Mutating a minibinder against a carbohydrate-binding protein

The target was a carbohydrate-binding protein from Ileibacterium valens, or possibly one domain of it.

Target sequence: MKVYVNLSDNFVSALSTFQTDGADIEVVLDQPIDLEKLKGYKVEGKDGINHLVYDAKQFNDWKDQTDKEKTIALEEQLLAQLTRNLALANATDEQAKKLVHQYPEWSGDSVSYKTDDRVGYKDKLYKVLQAHTSQATWTPDVSASLFTVIN

Starting binder sequence: DEFFERFFDAPLEIFGERRYRGWRFRFSFNDTLYALEAEDEDGEQYYLFIDKDSPDARGISRLAAALLDPDLTPEEKKEIMEAFADEFMRYLLR

In silico complex, binder last:
């Protein structure tokens, strides 16, 4: 079966039964291909005819590198979140009032607040004075028993 | 086609299908690929598989995003699929 392939960075990036653009490589398929493992295929020429040949080492090397990159990116993302959360929690009131928008916005939608939590409301930073579950009418600016503004 | 039958039966999720101007189109994907299947008026079948990381996947990626968007109306999705199909058929003709 004849098909056309495009390569990108020496991997098969597209496979079609019709010509796409002038960069297509015409190949003969001698056997069904596993499209889930397309990164393992390469073009090999033999007697003027190109074939798709599966290379398990190529696929496994690509998959191992890709899995490592995804793991590292996730770990970096989680570490950045933790570092940011710890920095915000450990900030002094003087530092925190300059960072109002970095703290969660107050919500009256049944949020469980704990003593010393910091929330933003109408461009001001508030500290929770006592643990409570929020209600829509208990806004930080009118609930002096529950919140104090950080100046 | 038997060369591609395994892939179309199991690992692909269809995100669009349409009869248009005597042709039939099917658009599908998995974690790594977009796939297009087209059949013309004479029953001739055309297959295209594109790696999602390829720069050439942009058009079909935009089609997938549109057809999977719950905020678009069925008429809007129809128009988008038909515009894509017109571009594809024009490309195959020359």
């Amino acid at each position: 079966m004849k098909v056309y392939v495009n390569l990108s960075d020496n991997f098969v990036s597209a496979l079609s039964t019709f010509q796409t653009d002038g960069a297509d490589i015409e190949v003969v398929l001698d056997q069904p291909i596993d499209l889930e493992k397309l990164k393992g295929y390469k073009v090999e020429g033999k007697d003027g005819i190109n074939h798709l040949v599966y290379d398990a080492k190529q696929f496994n090397d690509w998959k191992d590198q890709t899995d490592k990159e995804k793991t590292i990116a996730l770990e970096e993302q989680l570490l950045a979140q933790l570092t940011r959360n710890l920095a915000l929690a450990n900030a002094t009131d003087e530092q925190a009032k300059k960072l109002v928008h970095q703290y969660p916005e107050w919500s009256g939608d049944s949020v469980s607040y704990k003593t010393d939590d910091r929330v933003g409301y109408k461009d001001k930073l508030y500290k929770v004075l006592q643990a409570h579950t929020s209600q829509a009418t208990w806004t930080p600016d009118v609930s002096a028993s529950l919140f104090t503004v950080i100046n | 086609d038997e060369f591609f039958e395994r892939f179309f039966d199991a690992p692909l999720e269809i995100f669009g299908e349409r009869r248009y101007r005597g042709w039939r189109f099917r658009f599908s994907f998995n974690d790594t690929l977009y796939a297009l299947e087209a059949e013309d008026e004479d029953g001739e079948q055309y297959y295209l598989f594109i790696d999602k990381d390829s720069p050439d996947a942009r058009g079909i990626s935009r089609l997938a995003a549109a057809l999977l968007d719950p905020d678009l109306t069925p008429e809007e999705k129809k128009e988008i699929m038909e515009a894509f199909a017109d571009e594809f058929m024009r490309y195959l003709l020359r």

None of these binders was made or tested, so every structure and binding effect here is a prediction.

We began with D51Q, in the binder's fourth strand. The aspartate paired its backbone with the target's S13 and formed a salt bridge with K39. The mutation appeared to improve predicted binding, and it became the running best. Glutamine kept the pairing and added a hydrogen bond to the target's V12 backbone, while the binder's D53 took over the salt bridge. The design probably profited from gaining a bond without giving up the charge pair.

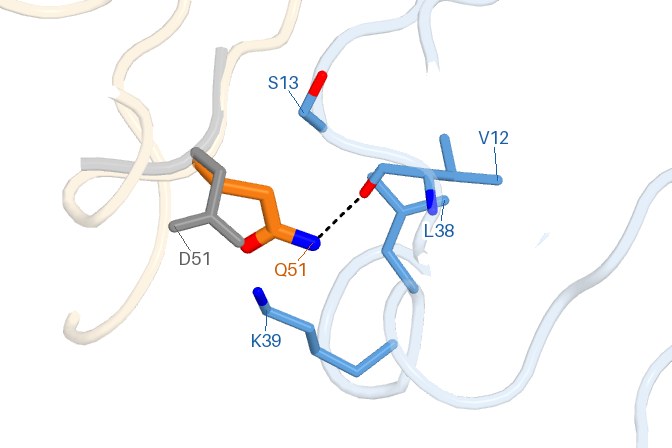
D51Q near the target's V12, S13 and K39, with the old side chain gray, the new one orange and target residues blue. In every panel, a dashed line is a polar contact in that particular model; only those that persist from model to model count as bonds in the text.

Next came F3Y/R6E, in the first helix, where F3 lay against the target's M1 and T17, and R6 grazed P32. What this variant did to predicted binding, relative to the running best, was essentially nothing, so we left it behind. Y3 made no lasting contact and E6 still only grazed P32, suggesting that this edge mattered little.

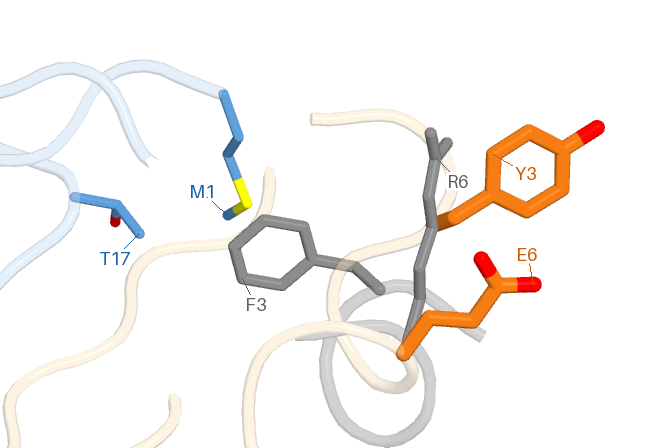
F3Y/R6E with the target's M1 and T17.

D53L/Y91G replaced the loop residue bridging to the target's K39 and a third-helix tyrosine that touched T20 and hydrogen-bonded to the D21 backbone. The variant lost a great deal of predicted affinity. The binder shifted, L53 met the target's T71 and E75, and G91 held nothing. Losing either the charge pair or the ring could have been responsible.

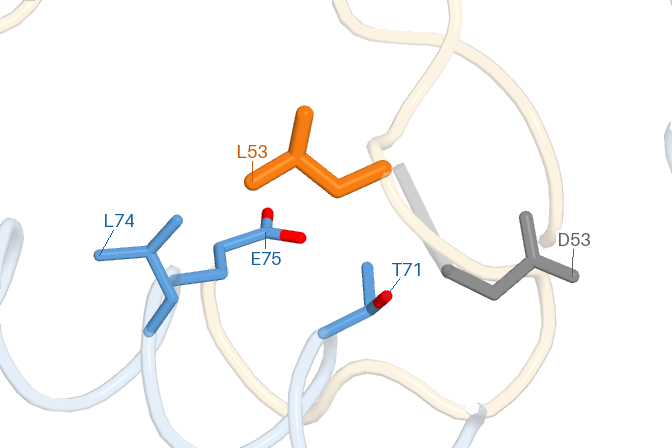
D53L with the target's T71, L74 and E75, the old binder overlaid on the new pose.

F8L/F49E changed two rings. F8 nestled among the target's L15, L29, I33 and L35, while F49 touched L35 and paired its backbone with L15. The pair appeared to impair modelled binding severely. Neither replacement held a contact, and the binder moved. A smaller side chain and a charge probably suited this greasy patch poorly, though we could not divide the blame.

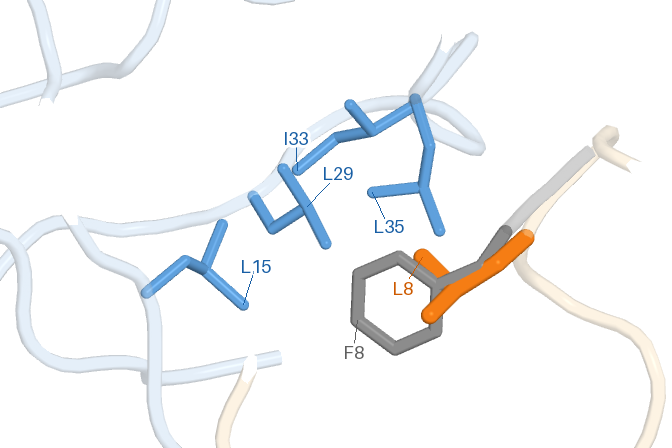
F8L with the target's L15, L29, I33 and L35.

F49Y/Q51P altered the ring against the target's L35 and the glutamine bonded to V12 and S13. Its effect on predicted binding, relative to the running best, was to reduce it sharply. Y49 touched L15 instead of L35, and P51 lost both hydrogen bonds. Proline has no backbone NH to donate, which offered one explanation, but the tyrosine may also have hurt.

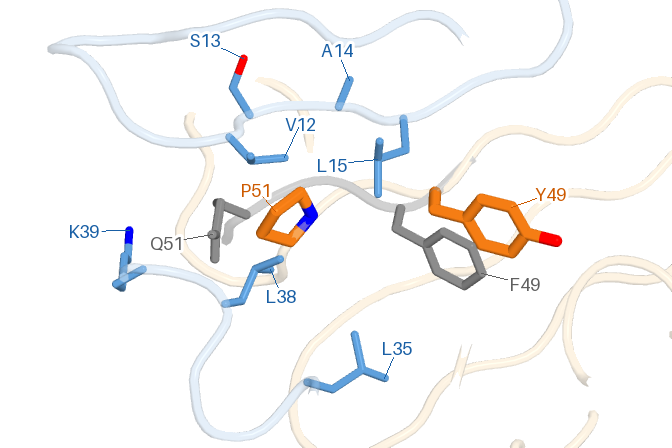
F49Y/Q51P with the target's V12, S13, L15 and L35.

Q51K changed only that glutamine, which also rested against the target's K39. This variant lost much of its predicted affinity. Lysine kept the S13 pairing and reached L38, but the V12 bond was gone. Placing a positive charge beside the target's K39 probably added to the cost.

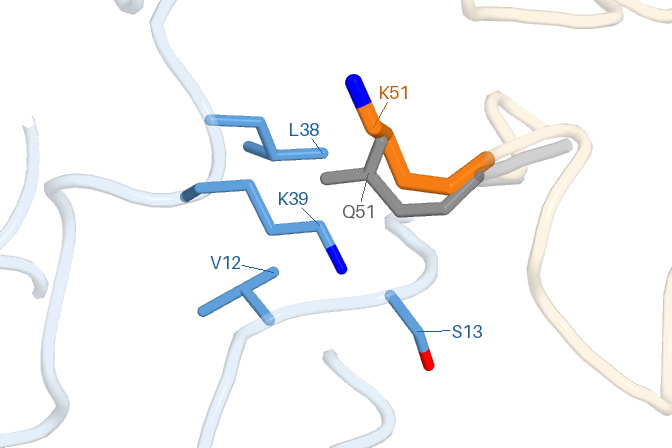
Q51K with the target's V12, S13, L38 and K39.

In Y47M/S54A, the tyrosine had leaned on the target's T17 and bonded to it through its own backbone, while the serine only brushed S13. The mutations appeared to have no real effect on predicted binding and were not kept. M47 lost the packing but preserved the hydrogen bonds, and A54 still brushed S13. Position 47 seemed to work mainly through its backbone.

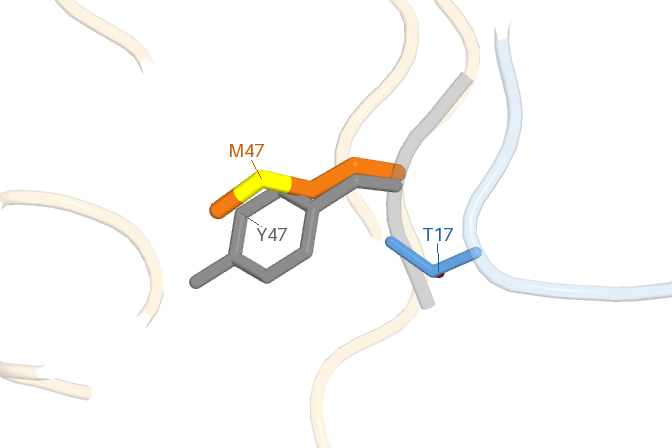
Y47M with the target's T17.

F7Y/Y91F added one hydroxyl and removed another. F7 touched the target's M1 and paired its backbone with I33, while Y91 touched T20 and bonded to D21. What this did to predicted binding was improve it, and both mutations joined D51Q in the running best. Y7 now also reached the target's L29, and F91 gave up its hydrogen bond but lay against F18, T20 and D21. Broader packing plausibly helped, although neither mutation was tried alone.

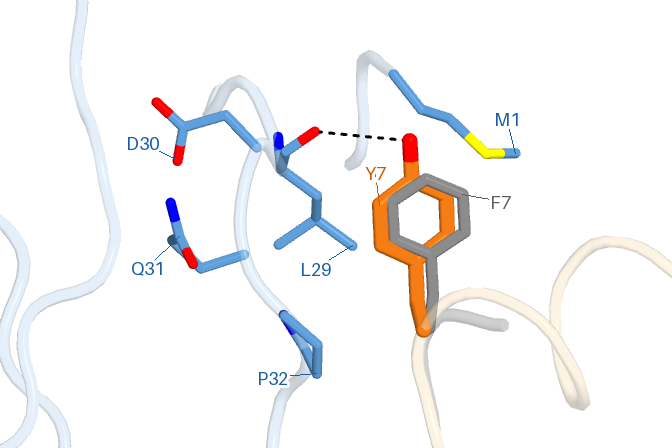
F7Y with the target's M1, L29, D30, Q31 and P32.

L33H/F49M changed two residues that met the target's L35, with the leucine, in the third strand, also touching L38. The variant suffered a large loss of predicted affinity. M49 kept its contacts, but H33 left L35, and the binder lost its V12 bond and K39 salt bridge. A polar histidine or a flexible methionine may have supported this region less well.

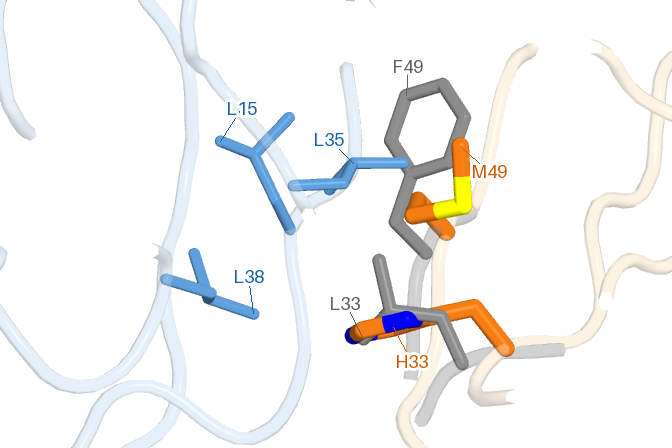
L33H/F49M with the target's L15, L35 and L38.

L33F/F91W enlarged that leucine and the ring lying against the target's F18, T20 and D21. The pair appeared to impair predicted binding. F33 lost the target's L38, W91 traded contact with D21 for a bond to the T20 backbone, and the binder's Q51 let go of V12. The extra bulk at either site may have unsettled the fit.

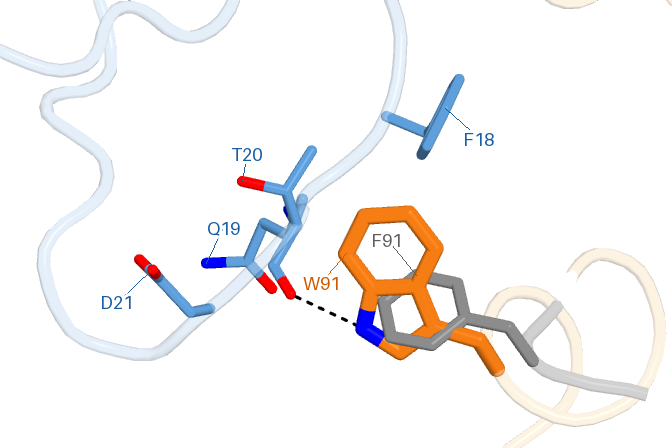
F91W with the target's F18, Q19, T20 and D21.

I50V trimmed a fourth-strand residue that sat against the target's A14. Relative to the running best, it did essentially nothing to computed binding and was set aside. Valine reached A14 too, so the missing carbon was apparently dispensable.

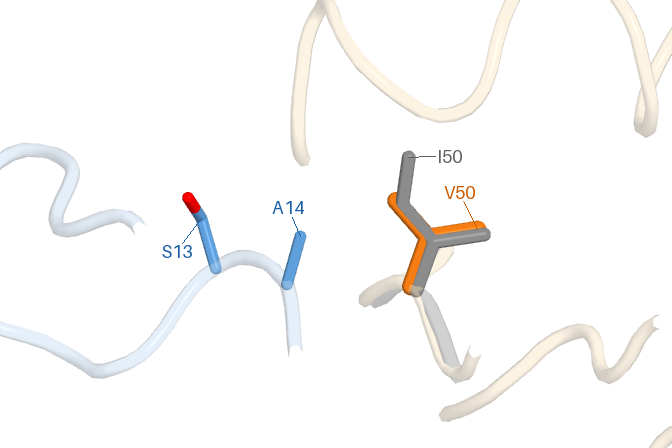
I50V with the target's S13 and A14.

Q51W returned to the glutamine beside the target's V12, S13 and K39. The variant lost affinity heavily in the prediction. Like lysine, tryptophan kept the S13 pairing and touched L38 but missed the V12 bond. Since it carries no charge, repulsion could not explain every loss here, and a large ring probably fitted less well than a slim amide.

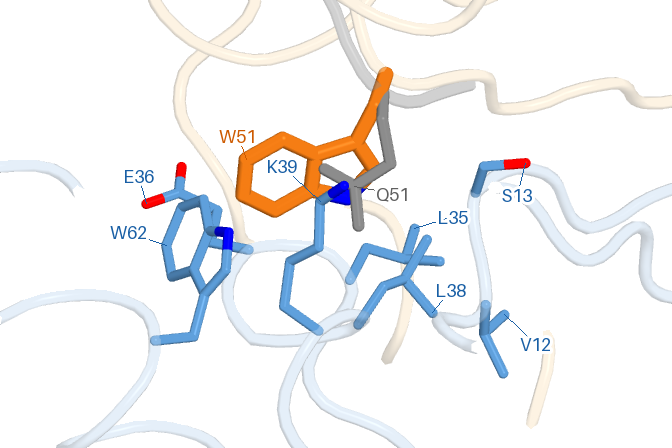
Q51W with the target's V12, S13, L38 and K39.

L48S replaced a fourth-strand leucine that rested on the target's F18. It appeared to leave predicted binding unchanged and was not adopted. Serine still touched F18 and hydrogen-bonded to S16, while the binder's D56 gained a bond to the target's S13. These polar contacts may have offset the smaller hydrophobic surface.

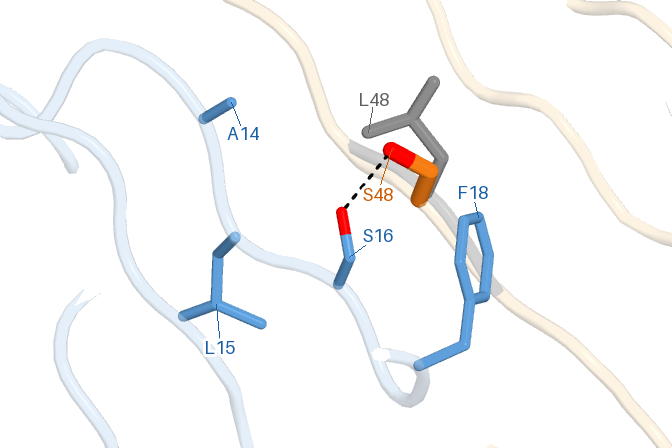
L48S with the target's A14, L15, S16 and F18.

L33I reshaped the side chain touching the target's L35 and L38. What it did to modelled binding was next to nothing, and the running best stood. Isoleucine held L35 but not L38, suggesting that the L38 contact was expendable.

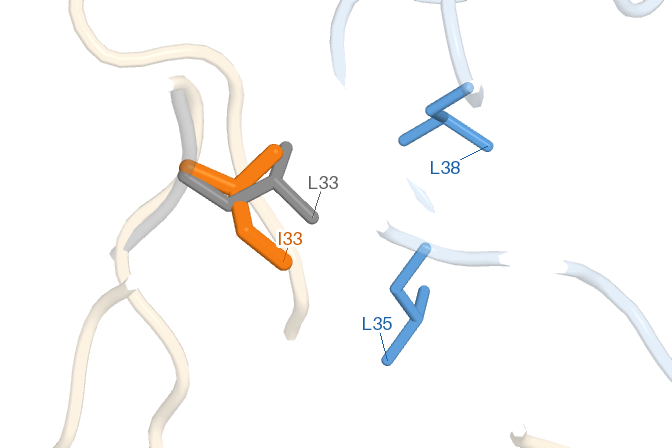
L33I with the target's L35 and L38.

N30Y changed a loop residue that only skimmed the target's L35 and E36. The variant lost predicted affinity. Tyrosine found no lasting partner, and the first helix rearranged its contacts, with the binder's Y7 leaving the target's M1 and L29. The harm may have been indirect, though the contacts did not reveal how it arose.

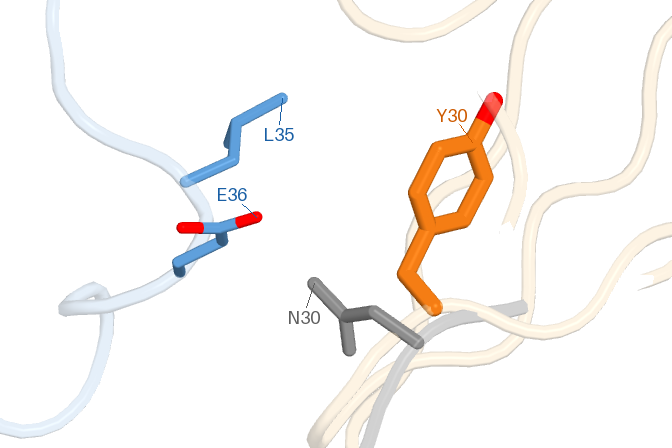
N30Y with the target's L35 and E36.

L48K/L92I changed two leucines that both met the target's F18. The pair appeared to weaken predicted binding. Both replacements still touched F18, and lysine also reached S16 and T20, but the binder lost contacts with the target's A14, I33 and L38. A charge beside the aromatic ring may have been unfavorable, although the isoleucine could not be ruled out.

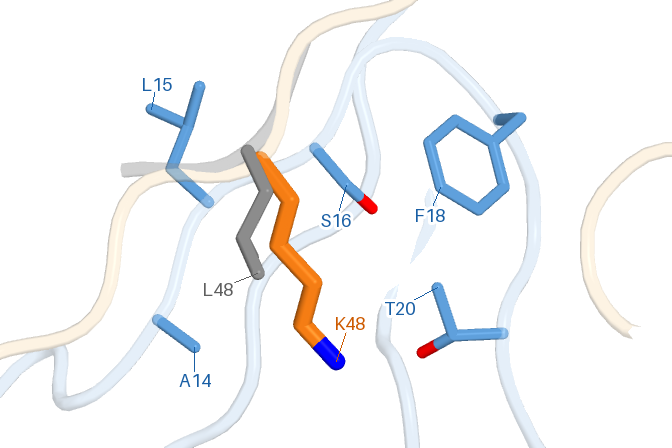
L48K with the target's A14, L15, S16, F18 and T20.

F49T changed the ring against the target's L35 on its own. Relative to the running best, it greatly reduced predicted binding. Threonine kept the backbone pairing with L15 but no longer reached L35. Here the side chain itself evidently mattered, and a small polar one probably left the hydrophobic patch poorly covered.

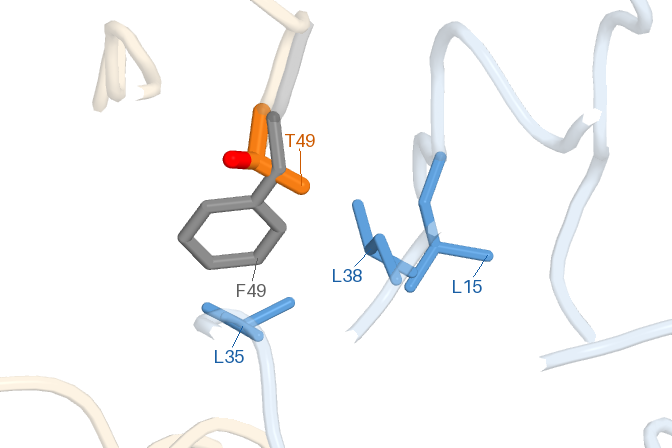
F49T with the target's L15, L35 and L38.

T32D/I60M altered a loop threonine that lightly touched the target's L35, E36 and W62, and a second-helix isoleucine with no regular contact. The variant kept its predicted affinity and was not carried forward. D32 stayed marginal and M60 found no partner, which probably explained the indifference.

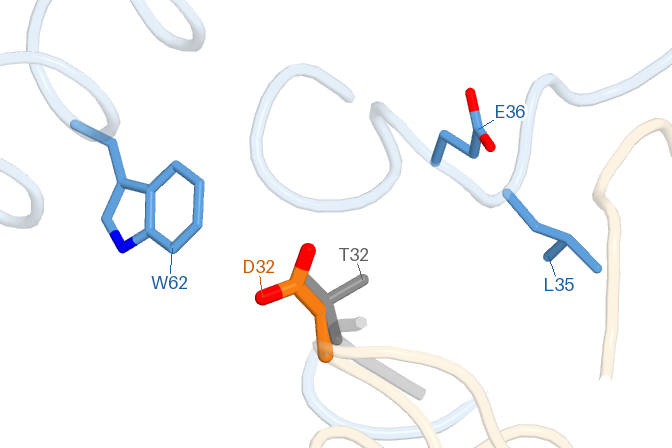
T32D with the target's L35, E36 and W62.

The best design overall was therefore F7Y/D51Q/Y91F, predicted to bind far better than the start, with a confidently modelled interface.

Its sequence was: DEFFERYFDAPLEIFGERRYRGWRFRFSFNDTLYALEAEDEDGEQYYLFIQKDSPDARGISRLAAALLDPDLTPEEKKEIMEAFADEFMRFLLR

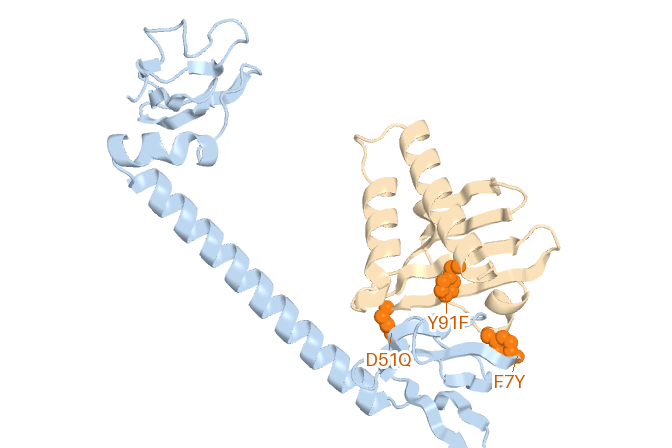
The final complex, with the target pale blue, the binder pale orange and the mutated side chains as orange spheres.

So what did this target want? The predictions favored a binder strand pairing through positions 47, 49 and 51 with the target's T17, L15 and S13. At binder position 51 they favored glutamine, bonded to the target's V12, with the binder's D53 answering the charge of K39. Lysine and tryptophan at 51 were costly, as was the variant containing proline.

They also favored covering the target's hydrophobic patch around L35 with the binder's F8, F49 and an aliphatic residue at 33. Every variant that replaced F49 fared far worse, though only threonine was tried alone. The binder's Y7 and F91 were favored as a pair, the latter joining Y46, L48, F88 and L92 around the target's F18. Binder positions 47 and 50 tolerated other hydrophobic residues, and 48 accepted serine. The predictions argued against tyrosine at 30 and, less certainly because they came in pairs, against lysine at 48 and glycine or tryptophan at 91.